# A minibinder against a DUF3052 protein

The target was a DUF3052 domain-containing protein from Actinomycetes.

Target sequence: MQELGYDDDVDHALREEVEAVTGTELLDEDAQEVVDAVLLWWRDGDGDLVDALVDALVSLDDAGVVWLLTPKAGRPGHVPPSDVEEAAPTAGLHSTRAVSPSRDWVASRLVSSGRGKR

Starting binder sequence: SRQARVVAALVELHQIRERLLRELKTGGGEAATAYRIAIGRAEMLLAIVEDVLPQSTLRAFRQAFQ

Folding the sequences together gives this model.
């Protein structure tokens, strides 16, 4: 699993729990391996969300998933849910679920729209 | 072993999620918000496991829960 968009504001306990349940360390942005999933931390102000999602697909297996972490309302870099919903299809993805794993972050599970739907 | 440690962690995580769901049904207000966050965290971690772990590890985990 690769991690992108790491900075000091991430939920450090959550990322450590991800490593614990997968039994492996998260790969950084320099990794060249094909991965089954990407953990992407993205805030308003990090540039273009569609571009970040497309970049996350570079190392991702065709059946892989993107876990997008975005700040909640009232937090610095807040990302409205509608922005995620608009960006995902443009990157060829769709959300299968969204959960709140912390007080500061929403996690959206994004998968390829290539399930025979054009 | 690494597989055994991962399976043990997953069993514990699933038990925590089940307990939190029961407590949410009886709670409300700020307590309900805290339980929803803890459930969301457990659900994210369980979903990541299903997304990335080998089928042999997932079978061992499912057998631990019947």

All structures, and every judgment of stronger, weaker or unchanged binding, were computed rather than measured.

## The second helix and its neighbours

The first step put tyrosine in place of Arg36 and alanine in place of Glu43 on the binder's second helix. The prediction flagged this variant as probably looser than the starting design. Tyr36 settled against the target's Ser100, while position 43 still only grazed the target's Arg97 and Val99. Farther away, the binder's Leu53 left the target's Thr22, a loss that may have outweighed the gain.

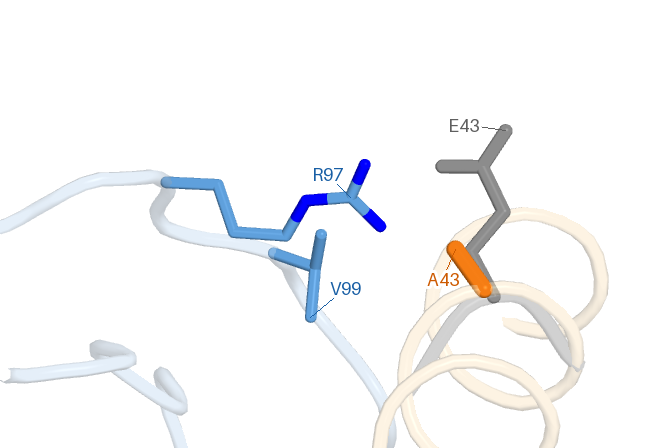
Alanine in place of Glu43, with the old side chain gray, the new one orange and the target's Arg97 and Val99 blue. Each close-up shows one of several predicted models, with close polar atoms joined by dashes; the description keeps to bonds found in a majority of the models.

Given proline in place of Arg41, phenylalanine in place of Glu43 and leucine in place of Ala47, binding was expected to be greatly diminished. No reliable bound arrangement emerged. Arg41 had formed salt bridges with the target's Asp11 and Glu17, and Ala47 had rested against its Trp67. Proline could have both removed those bridges and distorted the helix, although its effect was not isolated.

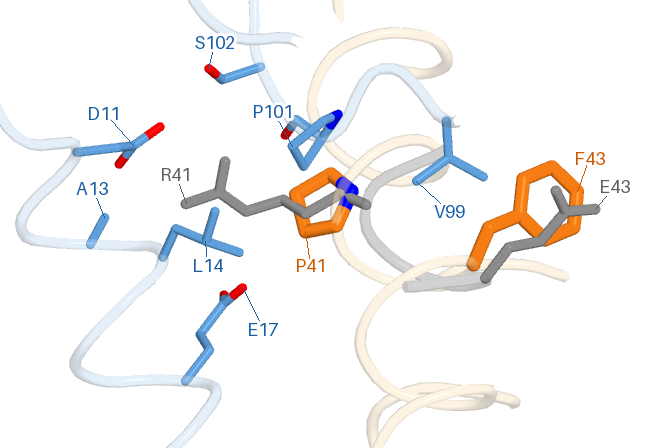
Proline in place of Arg41 and phenylalanine in place of Glu43, near the target's Asp11, Glu17 and Val99.

Glutamate in place of Arg22 and leucine in place of Ile37 yielded a binder predicted to grip about as firmly as the current lead, still the starting design. Position 22, on the first helix, made no lasting contact either way. Leucine, the same size as isoleucine, lay against the same target loop residues, Ser102 and Arg103.

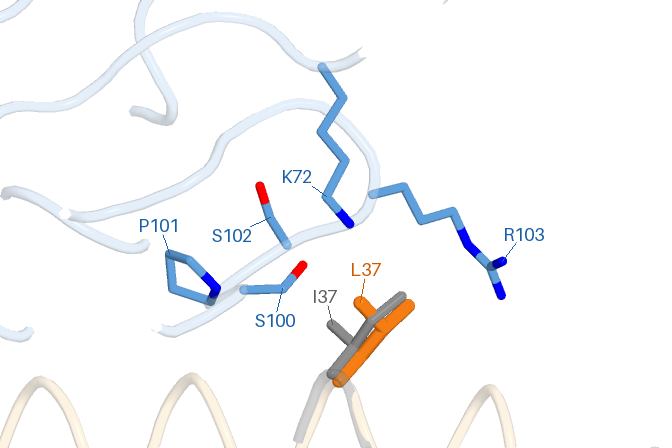
Leucine in place of Ile37, beside the target's Ser102 and Arg103.

## The hydrophobic centre

With alanine in place of Leu10, arginine in place of Met44 and tyrosine in place of Leu45, the binder was predicted to fall far short of the current lead. It could not be placed on the target with confidence. Both leucines had touched Val21 on the target's helix, and Met44 had nestled among the target's Leu14, Trp67, Leu69, Pro101 and Ala107. Altering both shape and charge probably spoiled this nonpolar fit.

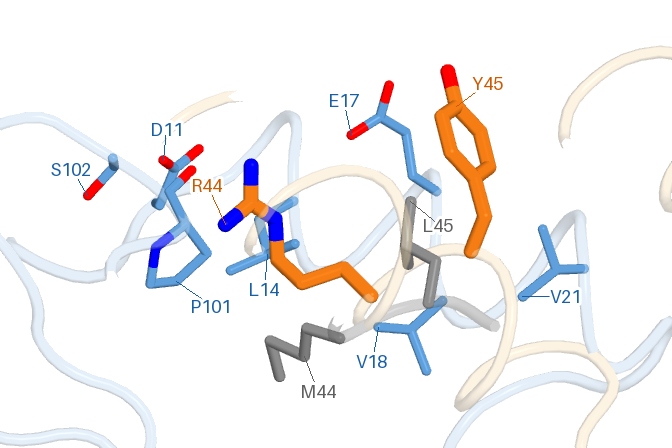
Arginine in place of Met44 and tyrosine in place of Leu45, overlaid on the earlier pose near the target's Leu14, Glu17 and Val21.

Computationally, the binder carrying glutamate in place of Met44 and threonine in place of Asp51 bound far less favorably than the current lead. Its position was again uncertain. Asp51 had made a hydrogen bond to the target's Trp67 and a salt bridge to its Arg109. Threonine could not supply that charge, and burying glutamate in methionine's oily surroundings would presumably have been costly.

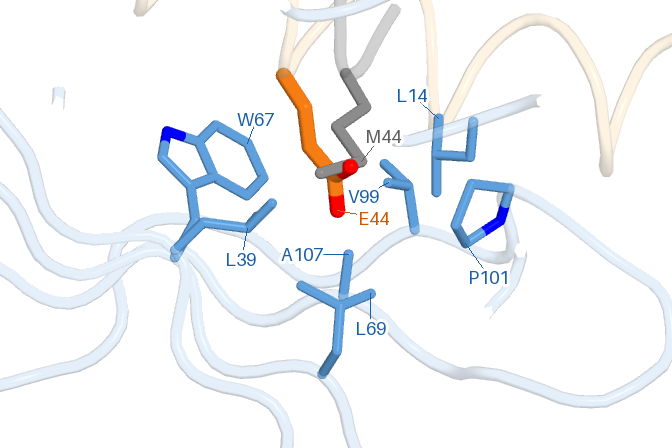
Glutamate in place of Met44, overlaid on the earlier pose among the target's Leu14, Trp67 and Leu69.

## Outside the contact surface and along its rim

The variant with serine in place of Leu20 and isoleucine in place of Phe65 seemed, in the model, to bind far more strongly, and it became the current lead. Neither position, on the first and third helices respectively, had a steady hold on the target before or after. The binder's Arg2 even lost a hydrogen bond to the backbone of the target's Gly23. The contacts did not explain the gain.

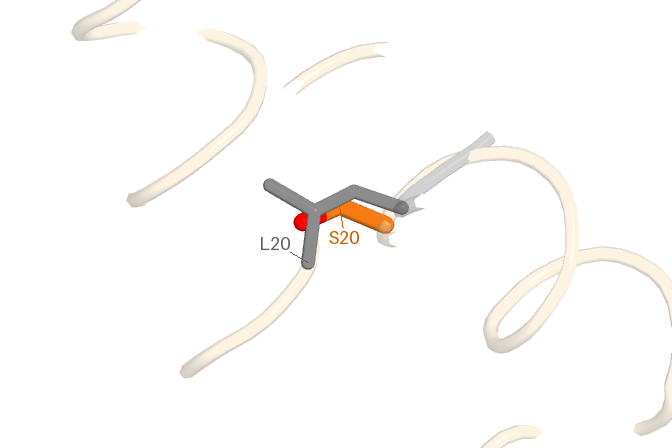
Serine in place of Leu20, with no target residue near enough to draw.

Valine in place of Ile37, with isoleucine in place of the loop residue Leu53, was flagged in the prediction as probably looser than the current lead. Val37 still met the target's Ser102 and Arg103, and Ile53 its Thr22, leaving no evident cause for the decline.

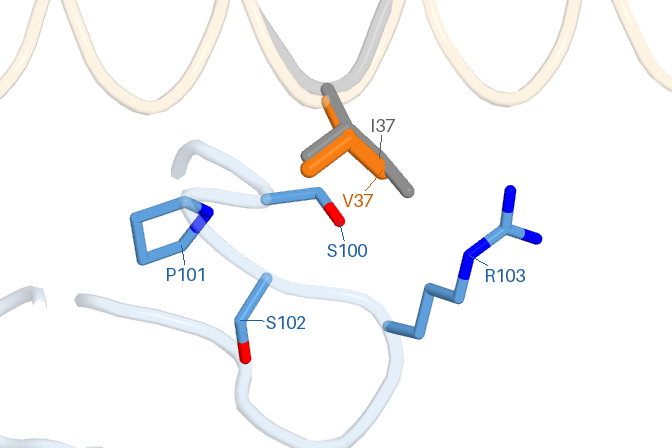
Valine in place of Ile37, beside the target's loop from Ser100 to Arg103.

## The face against the target's helix and loop

Given arginine in place of Met44 and isoleucine in place of Val52, the model expected sharply diminished binding. Arg44 paired with the target's Asp11 but gave up methionine's contacts with Trp67, Leu69, Pro101 and Ala107. Ile52 traded the target's Asp36 for Met1, and the binder's Ile37 came off the target's loop. A new salt bridge apparently could not repay so much lost packing.

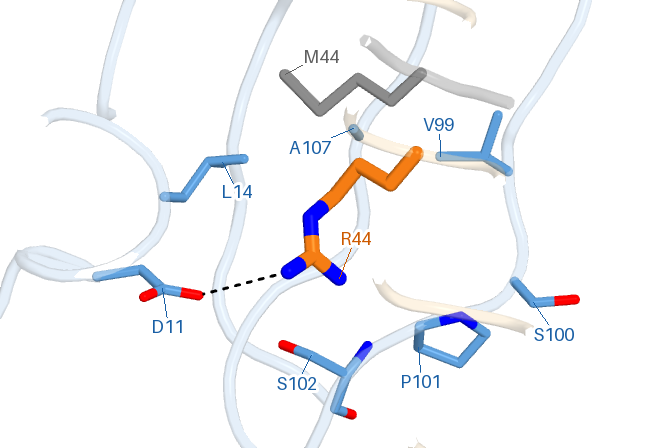
Arginine in place of Met44, near the target's Asp11, Leu14 and Val99.

Threonine in place of Ile37, phenylalanine in place of Arg41 and tryptophan in place of Leu45 yielded a much weaker predicted grip. Trp45 retained leucine's partners on the target's helix, but Thr37 no longer reached the target's Arg103. Phe41 could make neither arginine's salt bridges nor its hydrogen bond to the backbone of the target's Pro101. Aromatic bulk seemed a poor exchange here.

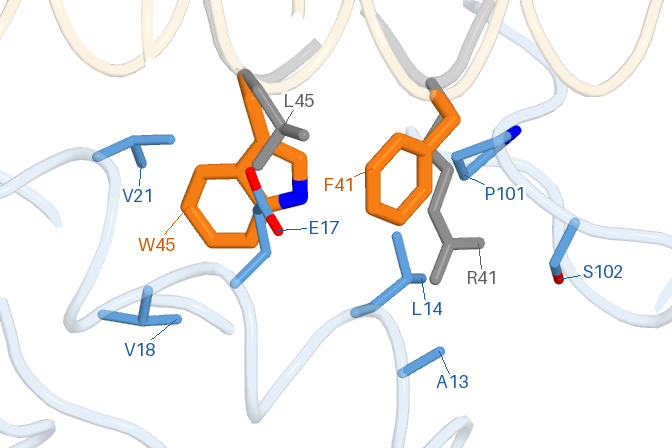
Phenylalanine in place of Arg41 and tryptophan in place of Leu45, against the target's Leu14, Glu17, Val21 and Pro101.

With lysine in place of Leu10, alanine in place of Ile37 and isoleucine in place of Val52, the modelled binder badly underperformed the current lead. Position 10 lost the target's Val21, as did the binder's unchanged Leu45. Ala37 only skimmed the target's loop, and Ile52 kept the target's Thr22 but not Asp36. Thinner packing across the interface was a likely cause.

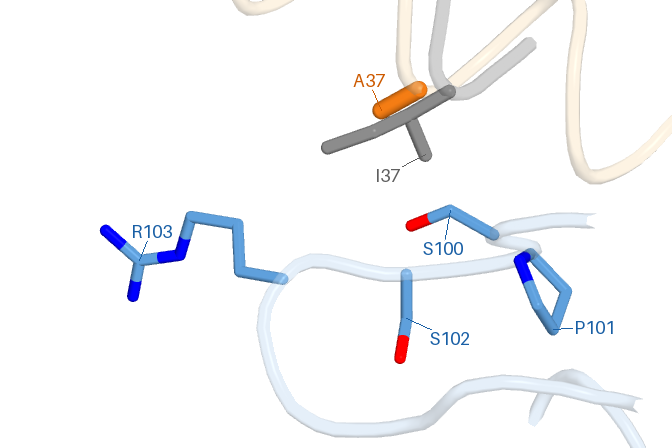
Alanine in place of Ile37, beside the target's Ser100, Pro101, Ser102 and Arg103.

Computationally, the binder carrying tyrosine in place of Leu10, lysine in place of Gly40 and proline in place of Leu45 compared very unfavorably with the current lead. Tyr10 and Lys40 hardly reached the target, while position 45 lost the target's Val18 and Val21. Proline, which lacks a backbone amide hydrogen, may also have bent the second helix, consistent with the binder's Ile37 leaving the target's loop.

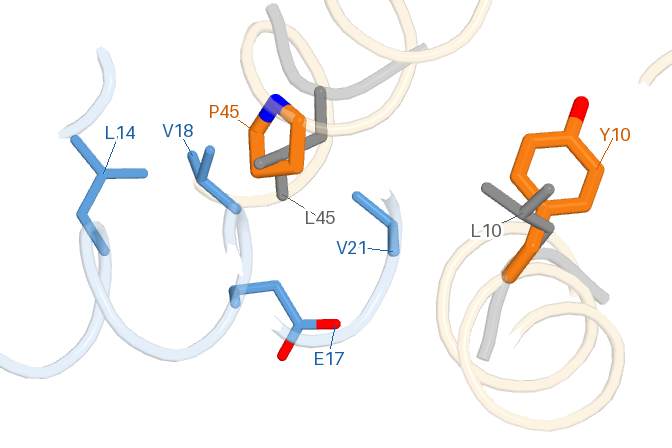
Proline in place of Leu45 and tyrosine in place of Leu10, near the target's Leu14, Glu17, Val18 and Val21.

## The polar edges and the target's strands

The variant with valine in place of Ile37 and glutamate in place of Asp51 seemed, by prediction, to bind about as strongly as the current lead. The longer acid preserved the salt bridge to the target's Arg109 and made a hydrogen bond to its Trp67, which the current lead lacked. That may have offset Val37's lost contact with the target's Arg103.

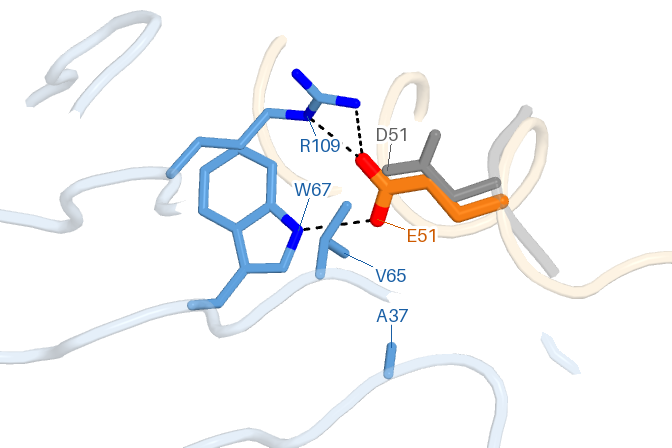
Glutamate in place of Asp51, beside the target's Val65, Trp67 and Arg109.

The next step, tyrosine in place of Arg2 and aspartate in place of Glu43, was predicted to be probably indistinguishable from the current lead. At the start of the first helix, Tyr2 hydrogen-bonded to the target's backbone at Thr22 and Gly23, while Asp43 stayed on the fringe. Bonds at an edge compete with water, which perhaps limited their value.

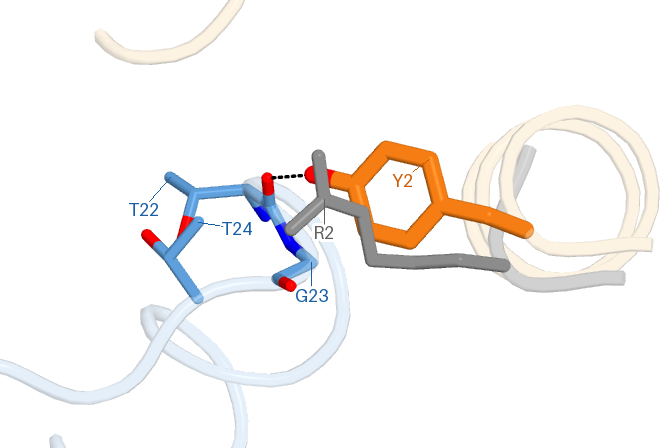
Tyrosine in place of Arg2, near the target's Thr22, Gly23 and Thr24.

Given aspartate in place of Glu43 and tryptophan in place of Asp51, the model expected improved binding, and this variant became the current lead. Trp51 gave up the salt bridge but spread across the target's Gly64, Val65, Arg109, Val111 and Lys117, hydrogen-bonding to the backbone of its Ala63. Asp43 now formed a salt bridge with the target's Arg97. Either the broad ring or the new charge pair could have helped.

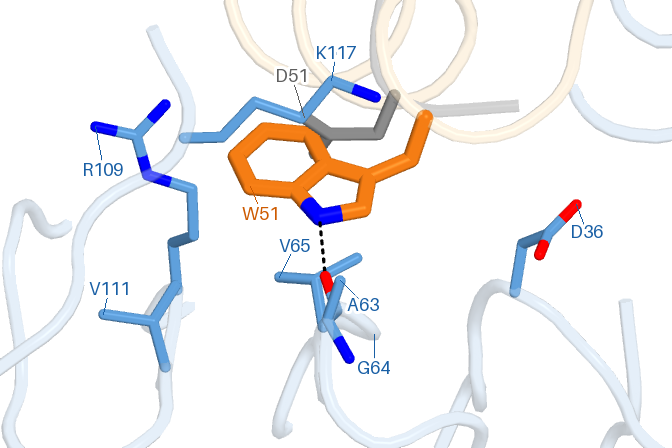
Tryptophan in place of Asp51, among the target's Ala63, Val65, Arg109, Val111 and Lys117.

Alanine in place of Gly27, alanine in place of Val49 and aspartate in place of Trp51 yielded a binder predicted to grip more firmly still, and all three mutations were carried forward. Asp51 again bonded to the target's Trp67 and Arg109, although Asp43 lost its salt bridge. Ala27, in a binder loop, stayed clear of the target. Ala49 let go of the target's Val21, but the binder's Leu45 and Ile48 gained the target's Leu14 and Val18, respectively. The smaller side chain may have let its neighbours settle closer.

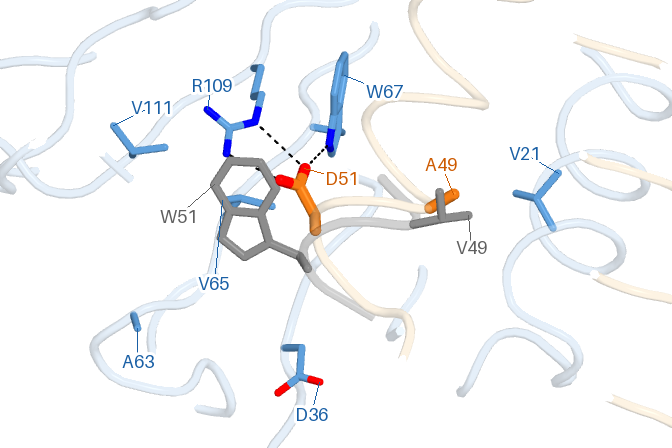
Aspartate in place of Trp51 and alanine in place of Val49, with the target's Val21, Val65, Trp67 and Arg109.

## Around the target's acidic pair

With tryptophan in place of Val6 and isoleucine in place of Arg41, the binder was predicted to underperform the current lead. Trp6, on the first helix, hydrogen-bonded to the backbone of the target's Val21, but the binder's Leu10 and Leu45 lost that residue. Ile41 touched only the target's Pro101, with no bridges to Asp11 and Glu17. Crowding by the ring and loss of the charge were both plausible causes.

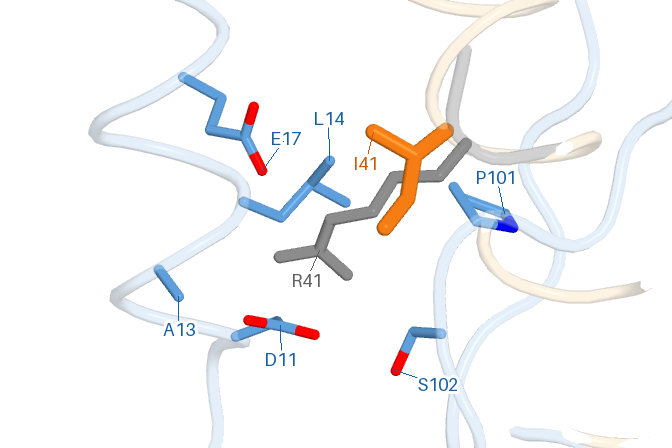
Isoleucine in place of Arg41, near the target's Asp11, Glu17 and Pro101.

Computationally, the binder carrying phenylalanine in place of Leu13, alanine in place of Arg41 and leucine in place of Val52 bound comparably to the current lead. Arginine's salt bridges vanished again, but Phe13 reached from the first helix to the target's Glu17 and Val21, and Leu52 lay against its Asp36 and Ala37. The added packing may have compensated.

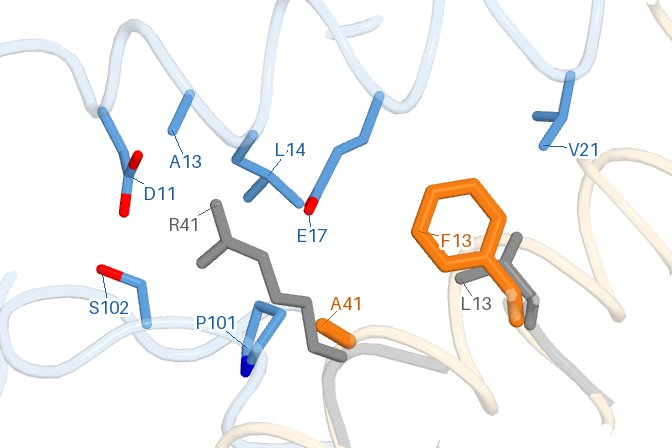
Alanine in place of Arg41 and phenylalanine in place of Leu13, near the target's Glu17, Val21 and Pro101.

## The interface as a whole

The best design, predicted to bind far better than the start, differed from it by carrying Ser20, Ala27, Asp43, Ala49 and Ile65.

Final sequence: SRQARVVAALVELHQIRERSLRELKTAGGEAATAYRIAIGRADMLLAIAEDVLPQSTLRAFRQAIQ

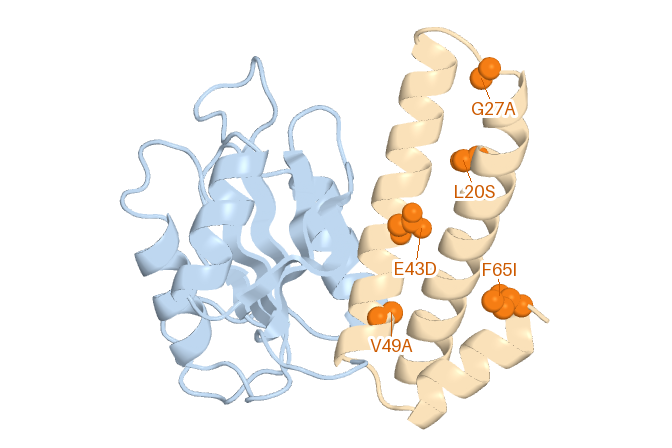
The final complex, with the target pale blue, the binder pale orange and side chains that differ from the start as orange spheres.

The predictions favored a nonpolar face on the binder's second helix: flexible Met44 between the target's helix and strands, Leu45 along that helix, and Ala47 and Ile48 against the target's Trp67. Aliphatic side chains at binder positions 10, 37, 52 and 53 extended this surface.

Complementary charges bordered it, with the binder's Arg41 facing Asp11 and Glu17, its Asp51 facing Arg109, and its Glu30 facing Arg103. Alongside other mutations, position 51 also accepted glutamate or tryptophan, and position 41 alanine. The largest predicted gain came from a pair of mutations outside the contact surface.

The predictions disfavored variants with a charge at position 44, proline in the second helix, or replacements for Leu10 or Leu45, although each of these was tried only in combination with other mutations.